The target is a DUF2573 domain-containing protein from Paenibacillus, or possibly one domain of it: MTDNLSASFDALLEKYADLLTGHTDTATVEKVKMWALYNHMHKTMPNLTRHWNNANPEGKAAVRALFEEIKQMNEAHRANEGDEQ

The starting design is a 92-residue minibinder: SERERRHLELALENLEVVFKIVDGDDTPENFRRMNELHDQIHELAQGNPDLFTVSFMISMVHTLYAVTGNPDATRELAEAAVRIVRRLLAEV

Structure prediction before any mutation:
Amino acid sequence: MTDNLSASFDALLEKYADLLTGHTDTATVEKVKMWALYNHMHKTMPNLTRHWNNANPEGKAAVRALFEEIKQMNEAHRANEGDEQ
Amino acid sequence: SERERRHLELALENLEVVFKIVDGDDTPENFRRMNELHDQIHELAQGNPDLFTVSFMISMVHTLYAVTGNPDATRELAEAAVRIVRRLLAEV
């Protein structure tokens, strides 16, 4: 069960990265996974992420940089799709 | 287990609402229902690490729509999620 689910989830993450950024290389998939995990934690456990941010300014800055990078990749991806209108 | 089955059934129900939203039925009621089901999915997964991956998967679908506003991309991800959930249900 766990190994089968893990493989299926890894495949879903590649599809997610492709849909979001247009890229499926290992480094991009890992960034997208961290981005998605942080979003999930903040939605379900907001006191945890707020406390972590307040206690870890370098970590907060790293997360902010990650979010900006994902945003830029998504905007570039959408621009490529829009060019084919 | 019965908890695992119920969790997976809630996930399918959530994804059915996602399909309604991305197919154009994006009413406040459907968004409310989507969020209610997600809260139930999260509540059932609390303290049960085996249920985390499916809960996270549902969050990914919701976040993709929230970030991109792209119904076709969201539908594609949701369809992949349905296939995973249905496979898991067959094993319960």
């Amino acid at each position: 069960m766990t190994d089968n689910l893990s493989a299926s989830f890894d495949a879903l993450l590649e599809k997610y990265a492709d849909l979001l950024t247009g890229h499926t290389d290992t480094a991009t998939v890992e960034k997208v996974k961290m981005w998605a995990l942080y979003n999930h934690m903040h939605k379900t456990m907001p006191n945890l992420t707020r406390h972590w941010n307040n206690a870890n300014p370098e970590g907060k800055a790293a997360v902010r940089a990650l979010f900006e990078e994902i945003k830029q990749m998504n905007e570039a991806h959408r621009a490529n799709e829009g060019d084919e209108q | 287990s019965e908890r695992e089955r119920r969790h997976l059934e809630l996930a399918l129900e959530n994804l059915e609402v996602v399909f309604k939203i991305v197919d154009g039925d994006d009413t406040p009621e459907n968004f409310r229902r989507m969020n209610e089901l997600h809260d139930q999915i999260h509540e059932l997964a609390q303290g049960n690490p085996d249920l985390f991956t499916v809960s996270f998967m549902i969050s990914m679908v919701h976040t993709l729509y929230a970030v991109t506003g792209n119904p076709d991309a969201t539908r594609e991800l949701a369809e992949a999620a349905v296939r995973i959930v249905r496979r898991l249900l067959a094993e319960v």

The site is helical. The binder's third helix lies against target residues including Phe9, Leu12, Tyr16, Trp35 and His40. Its fourth runs along the target's Leu5, Ser8, Lys15 and Leu19, and its second reaches Lys43 and Thr44.

All structures and mutational effects here come from computational prediction, not from measurement. Each candidate is made from, and compared with, the best design so far, called the template. Mutated residues are always the binder's, and the residues they touch are the target's.

## Candidate 1: positions 55 and 56

Lysine goes in place of Ser55, which grazes the target's His40, and leucine in place of Phe56, which rests against Phe9, Ala36, Leu37 and His40. The predicted bond with the target is far weaker than the template's. No reliable binding arrangement emerges, and this pair alone cannot show which mutation is responsible.

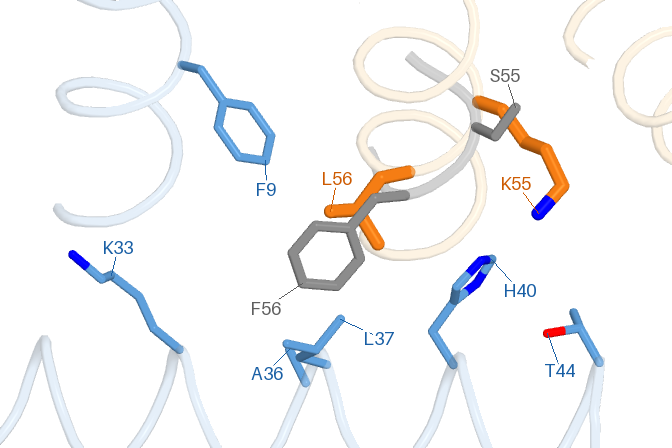
Lysine at 55 and leucine at 56 near the target's Phe9, Leu37 and His40, with old side chains gray, new ones orange and target residues blue. Here and below, any dashes link polar atoms that lie close in one sampled model; the text follows the consensus of the predictions, so the two can differ.

## Candidate 2: position 59

Aspartate goes in place of Ser59, which lies against the target's His40 and hydrogen-bonds to it. This candidate may well bind less tightly than the template, by prediction. Asp59 keeps both interactions and adds a salt bridge to Lys43. The contacts do not explain the loss, though stripping water from a carboxylate may cost more than the bridge repays.

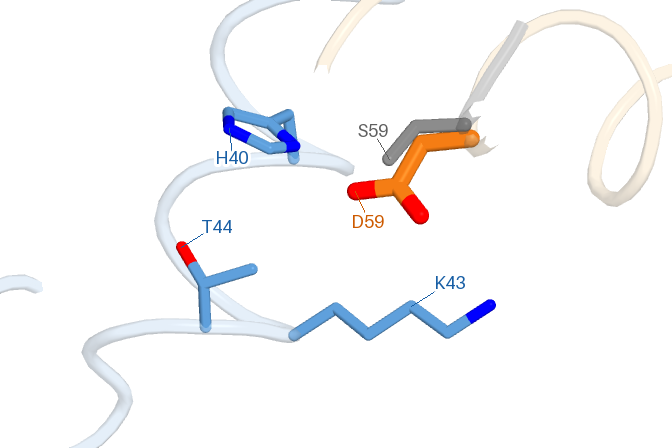
Aspartate at 59 with the target's His40, Lys43 and Thr44.

## Candidate 3: positions 59 and 91

Tyrosine goes in place of Ser59, the partner of the target's His40, and isoleucine in place of Glu91, which brushes Asn4. Interaction is predicted to be strongly disfavoured. Tyr59 touches Asn39, His40 and Lys43 without the hydrogen bond, Ile91 finds no lasting partner, and the binder's His38 loses Lys43. The ring may be too bulky here, although its effect is not isolated.

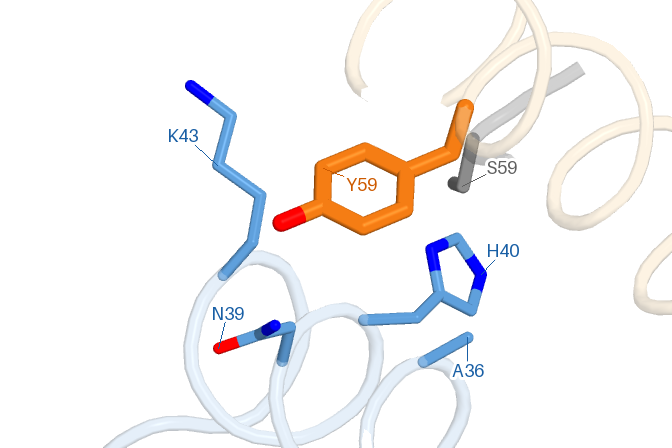
Tyrosine at 59 with the target's Asn39, His40 and Lys43.

## Candidate 4: positions 42 and 59

Arginine goes in place of His42, which touches the target's Thr44, and glycine in place of Ser59, hydrogen-bonded to His40. The modelled bond is weaker than the template's. Arg42 still reaches Thr44, but Gly59 holds nothing steadily. The missing hydroxyl and glycine's poor helix propensity are plausible causes, though arginine may contribute.

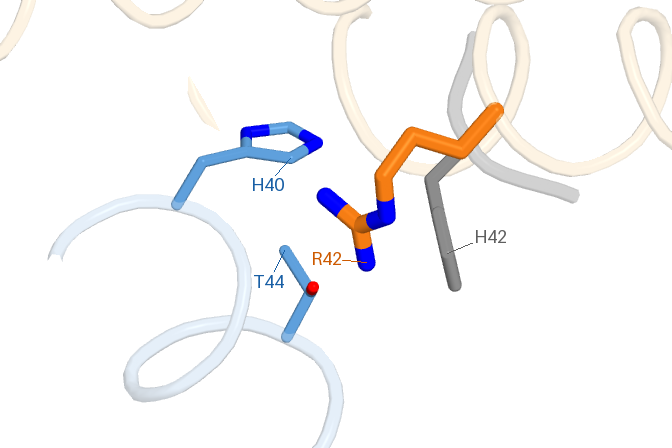
Arginine at 42 with the target's His40 and Thr44.

## Candidate 5: positions 76 and 77

Alanine goes in place of Glu76, salt-bridged to the target's Lys15, and lysine in place of Leu77, nestled against Leu12, Tyr16 and Leu19. The pair is expected to bind far less tightly. The binder cannot be placed with confidence. Removing a charge pair and pushing a charge into a hydrophobic patch could each do harm.

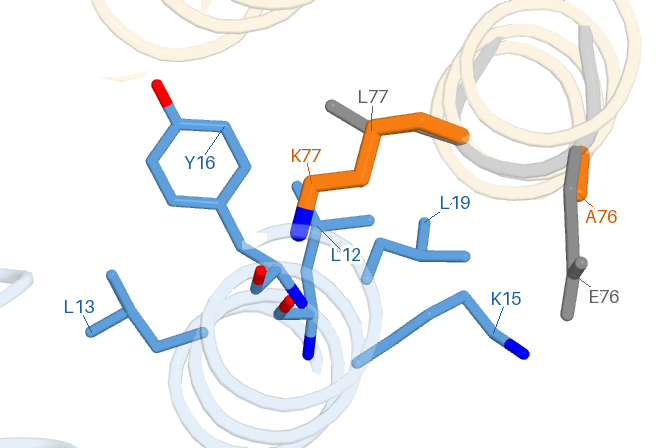
Alanine at 76 and lysine at 77, laid onto the template's pose, near the target's Leu12, Lys15, Tyr16 and Leu19.

## Candidate 6: position 81

Valine goes in place of Ala81, which only just reaches the target's Leu12. Predicted interaction is essentially unaffected, so the template stays. Val81 sits more fully against Leu12, and the binder's Met57 gains Phe9. Leu12 already has several binder neighbours, so further coverage may add little.

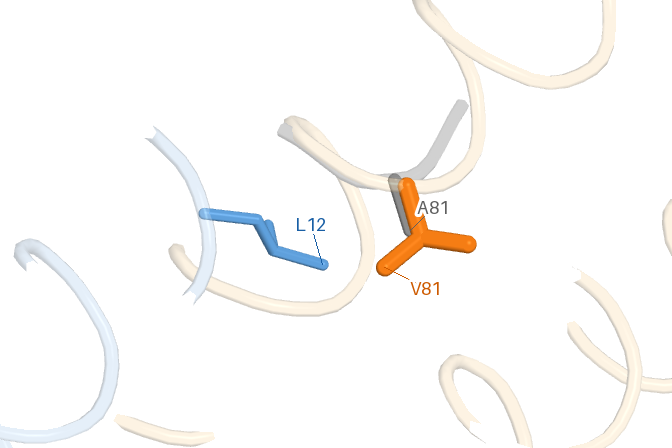
Valine at 81 beside the target's Leu12.

## Candidate 7: position 77

Phenylalanine goes in place of Leu77, which contacts the target's Leu12, Tyr16 and Leu19. The computed bond is about as strong as before, and the mutation is not kept. Phe77 meets the same residues, while the binder's Met60 loses Leu12. The patch seems to accept a larger hydrophobe without rewarding it.

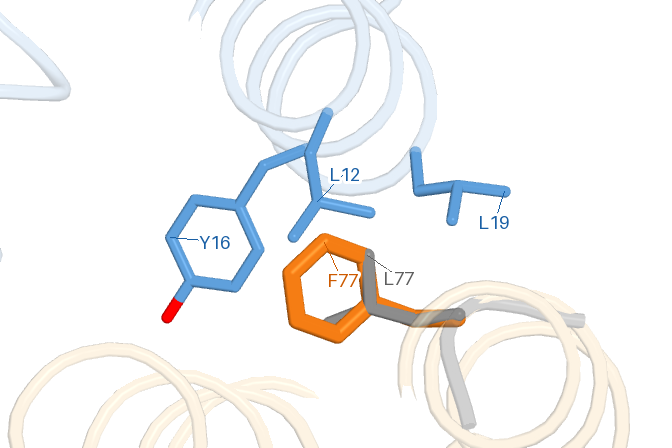
Phenylalanine at 77 with the target's Leu12, Tyr16 and Leu19.

## Candidate 8: position 56

Leucine goes in place of Phe56, which meets the target's Phe9, Ala36, Leu37 and His40. Taken alone, this mutation is predicted to tighten binding, and the candidate becomes the template. Leu56 keeps those partners, and the binder's Asp50 now reaches Met1 and Leu5. A smaller hydrophobe may let the helix settle better. In hindsight, candidate 1's failure points to Lys55, alone or in combination.

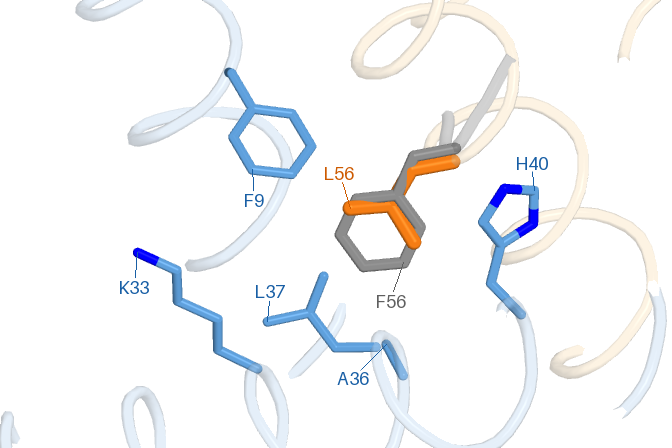
Leucine at 56 with the target's Phe9, Ala36, Leu37 and His40.

## Candidate 9: position 55

Aspartate goes in place of Ser55, at the edge of the target's His40. Interaction is predicted to be disfavoured. Asp55 presses against His40 and hydrogen-bonds to it, but the binder's Leu56 loses Ala36 and its Asp50 loses Met1. As with lysine, a charged group seems ill suited to this spot, even when it finds a partner.

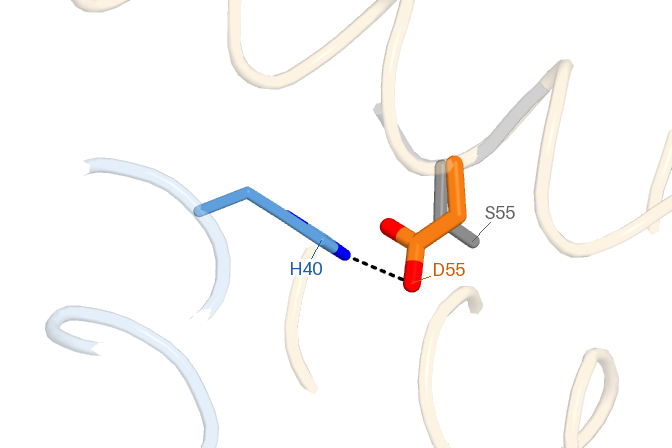
Aspartate at 55 beside the target's His40.

## Candidate 10: positions 60 and 64

Glutamine goes in place of Met60, which lies among the target's Phe9, Leu12, Leu13, Tyr16 and Ala36, and isoleucine in place of Leu64, which touches Tyr16, Leu19 and Leu20. The predicted bond is far weaker, with no dependable pose. A polar amide in the hydrophobic centre is a likely cause, but isoleucine's branching near the backbone could also disturb the fit.

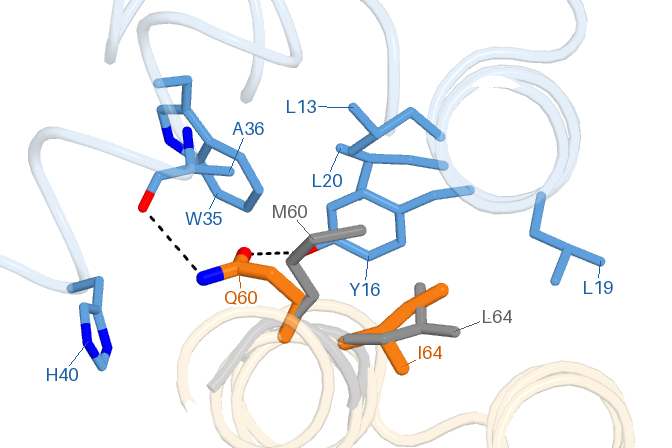
Glutamine at 60 and isoleucine at 64 near the target's Leu13, Tyr16, Leu19 and Leu20.

## Candidate 11: positions 76 and 91

Tyrosine goes in place of Glu76, the salt-bridge partner of the target's Lys15, and arginine in place of Glu91, which skims Asn4. This candidate is expected to bind about as tightly as the template and is set aside. Tyr76 leans on Lys15, while Arg91 only grazes Thr2 and Asn4. The bridge appears replaceable, perhaps by ring contact with lysine's carbon chain.

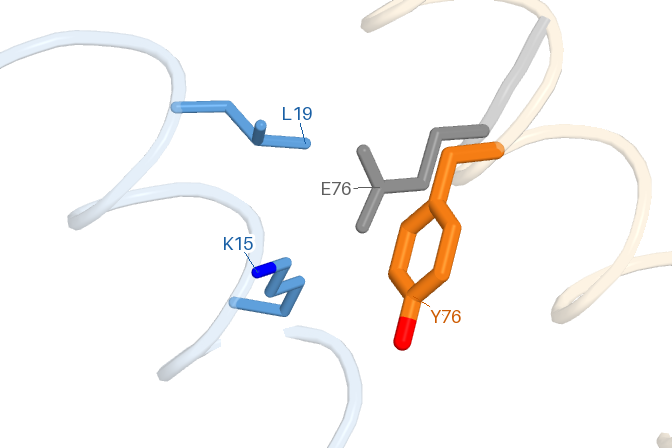
Tyrosine at 76 with the target's Lys15 and Leu19.

## Candidate 12: positions 64 and 88

Proline goes in place of Leu64, which covers the target's Tyr16, Leu19 and Leu20, and glutamine in place of Leu88, which touches Leu5. Modelled interaction is heavily disfavoured, and no trustworthy complex forms. Proline lacks the backbone hydrogen a helix needs and may distort the third helix, while glutamine makes a hydrophobic contact polar. Their shares cannot be separated.

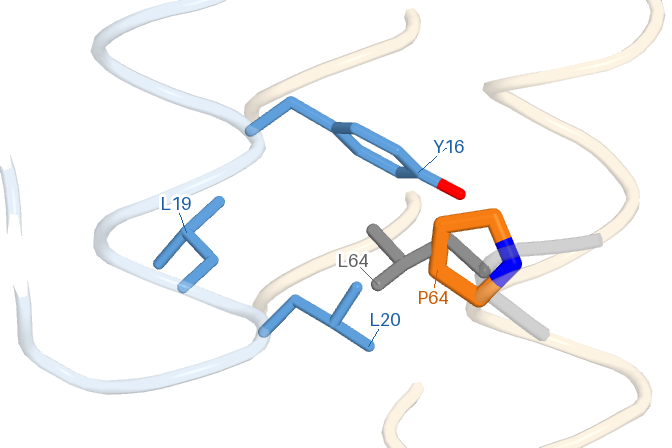
Proline at 64 with the target's Tyr16, Leu19 and Leu20.

## Candidate 13: position 53

Tyrosine goes in place of Thr53, which sits against the target's Met1, Leu5 and Phe9. The computed bond is weaker than the template's. Tyr53 keeps Met1 and Phe9 but loses Leu5, and the binder's Leu56 loses Ala36 and Leu37. The large ring may prop this end of the helix away from the target.

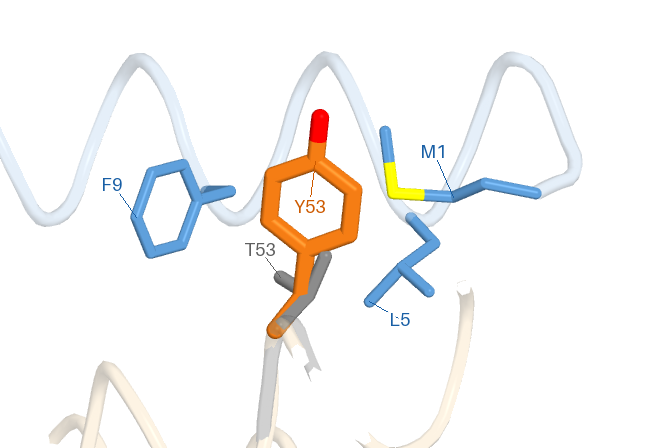
Tyrosine at 53 with the target's Met1, Leu5 and Phe9.

## Candidate 14: positions 38 and 49

Phenylalanine goes in place of His38, which touches the target's Lys43, and glutamate in place of Pro49, which has no lasting target contact. The pair is predicted to bind more tightly, and both mutations enter the template. Phe38 spreads across His40, Lys43 and Thr44, while Glu49 makes no steady contact. Broader nonpolar coverage is a plausible reason, but replacing proline could also help through the binder's own fold.

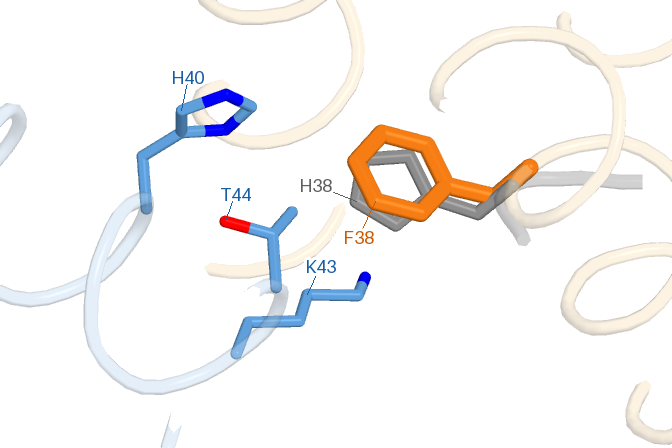
Phenylalanine at 38 with the target's His40, Lys43 and Thr44.

## Candidate 15: positions 55 and 77

Alanine goes in place of Ser55, which grazes the target's His40, and methionine in place of Leu77, now touching Leu12, Lys15, Tyr16 and Leu19. Predicted interaction is favoured, and both mutations are carried forward. Each new residue keeps its predecessor's partners. Nearby, the binder's Met60 loses Leu13 but regains a backbone hydrogen bond with Tyr16. Alanine may steady the helix and flexible methionine may fit more closely, though neither is tested alone.

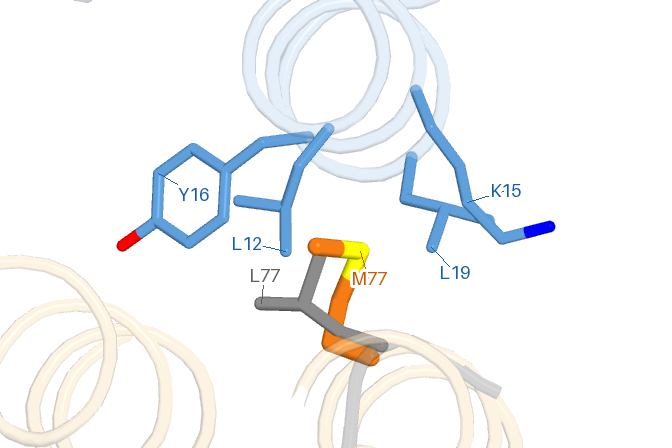
Methionine at 77 with the target's Leu12, Lys15, Tyr16 and Leu19.

## Candidate 16: positions 50 and 55

Glutamine goes in place of Asp50, which rests on the target's Leu5, and valine in place of Ala55, which just reaches His40. The modelled bond is far weaker. Gln50 only brushes Leu5 and Val55 still skims His40, while the binder's Phe38 loses His40 and its Phe52 loses Leu37. Valine may crowd its neighbours, or Asp50 may have stabilised the start of its helix.

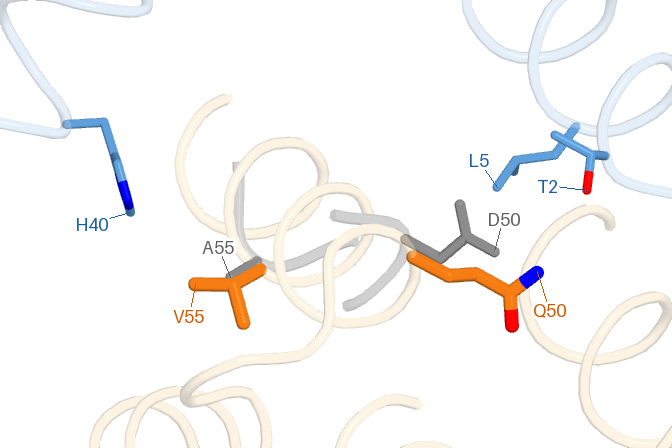
Glutamine at 50 and valine at 55 with the target's Thr2, Leu5 and His40.

## Candidate 17: position 62

Tyrosine goes in place of His62, which lightly touches the target's Lys43. This mutation is expected to loosen binding. Tyr62 has no steady target partner, and so small a contact change does not readily explain the result.

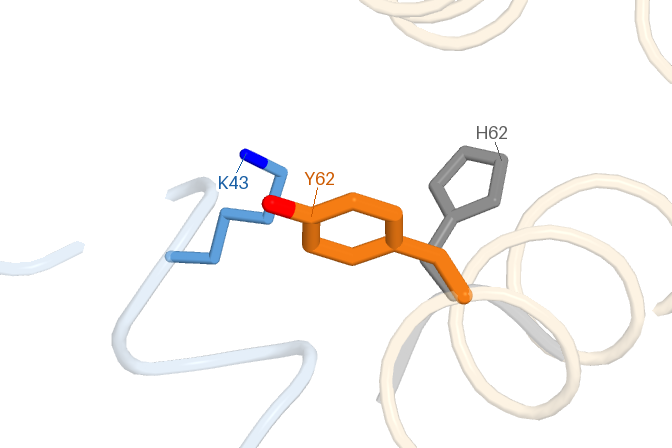
Tyrosine at 62 with the target's Lys43.

## Candidate 18: position 91

Phenylalanine goes in place of Glu91, which by now has no lasting target contact. Interaction is predicted to be essentially unaffected, and the template stays. Phe91 also finds no partner, suggesting that this position lies outside the useful interface.

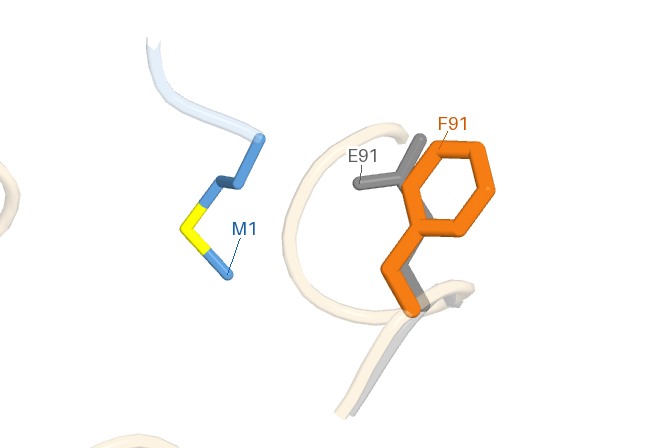
Phenylalanine at 91 with the target's Met1.

## What this target wants

The best design is candidate 15, carrying Phe38, Glu49, Ala55, Leu56 and Met77. Its interface is confidently modelled, and its predicted binding is far better than the starting design's.

Its sequence is: SERERRHLELALENLEVVFKIVDGDDTPENFRRMNELFDQIHELAQGNEDLFTVALMISMVHTLYAVTGNPDATREMAEAAVRIVRRLLAEV

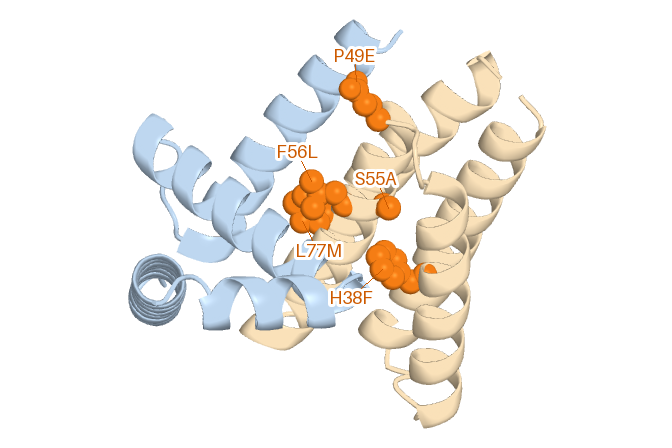
The final complex, with the target pale blue, the binder pale orange and side chains that differ from the start as orange spheres.

The predictions favour a hydrophobic centre, with the binder's Leu56, Met57, Met60, Leu64 and Met77 covering the target's Phe9, Leu12, Tyr16, Leu19 and Leu20. Leucine beats phenylalanine at 56, while 77 accepts leucine, phenylalanine or methionine. Around this centre, the binder's Thr63 and Val67 meet the target's Trp35, and its Ile84 and Leu88 meet Leu12 and Leu5, respectively.

Near the target's His40, the predictions favour small, uncharged binder residues: alanine or serine at 55, and hydrogen-bonding serine at 59. Phenylalanine at 38 belongs to a favoured pair. Binder position 76 can meet the target's Lys15 with glutamate or tyrosine, and changes at 81 and 91 offer little.

The predictions argue against aspartate at 55 or 59 and tyrosine at 53 or 62. On the evidence of paired mutations, they also discourage lysine or valine at 55, polar residues at 60 or 77, and proline at 64. An added hydrogen bond or salt bridge does not ensure better predicted binding; here, close fit appears to matter more.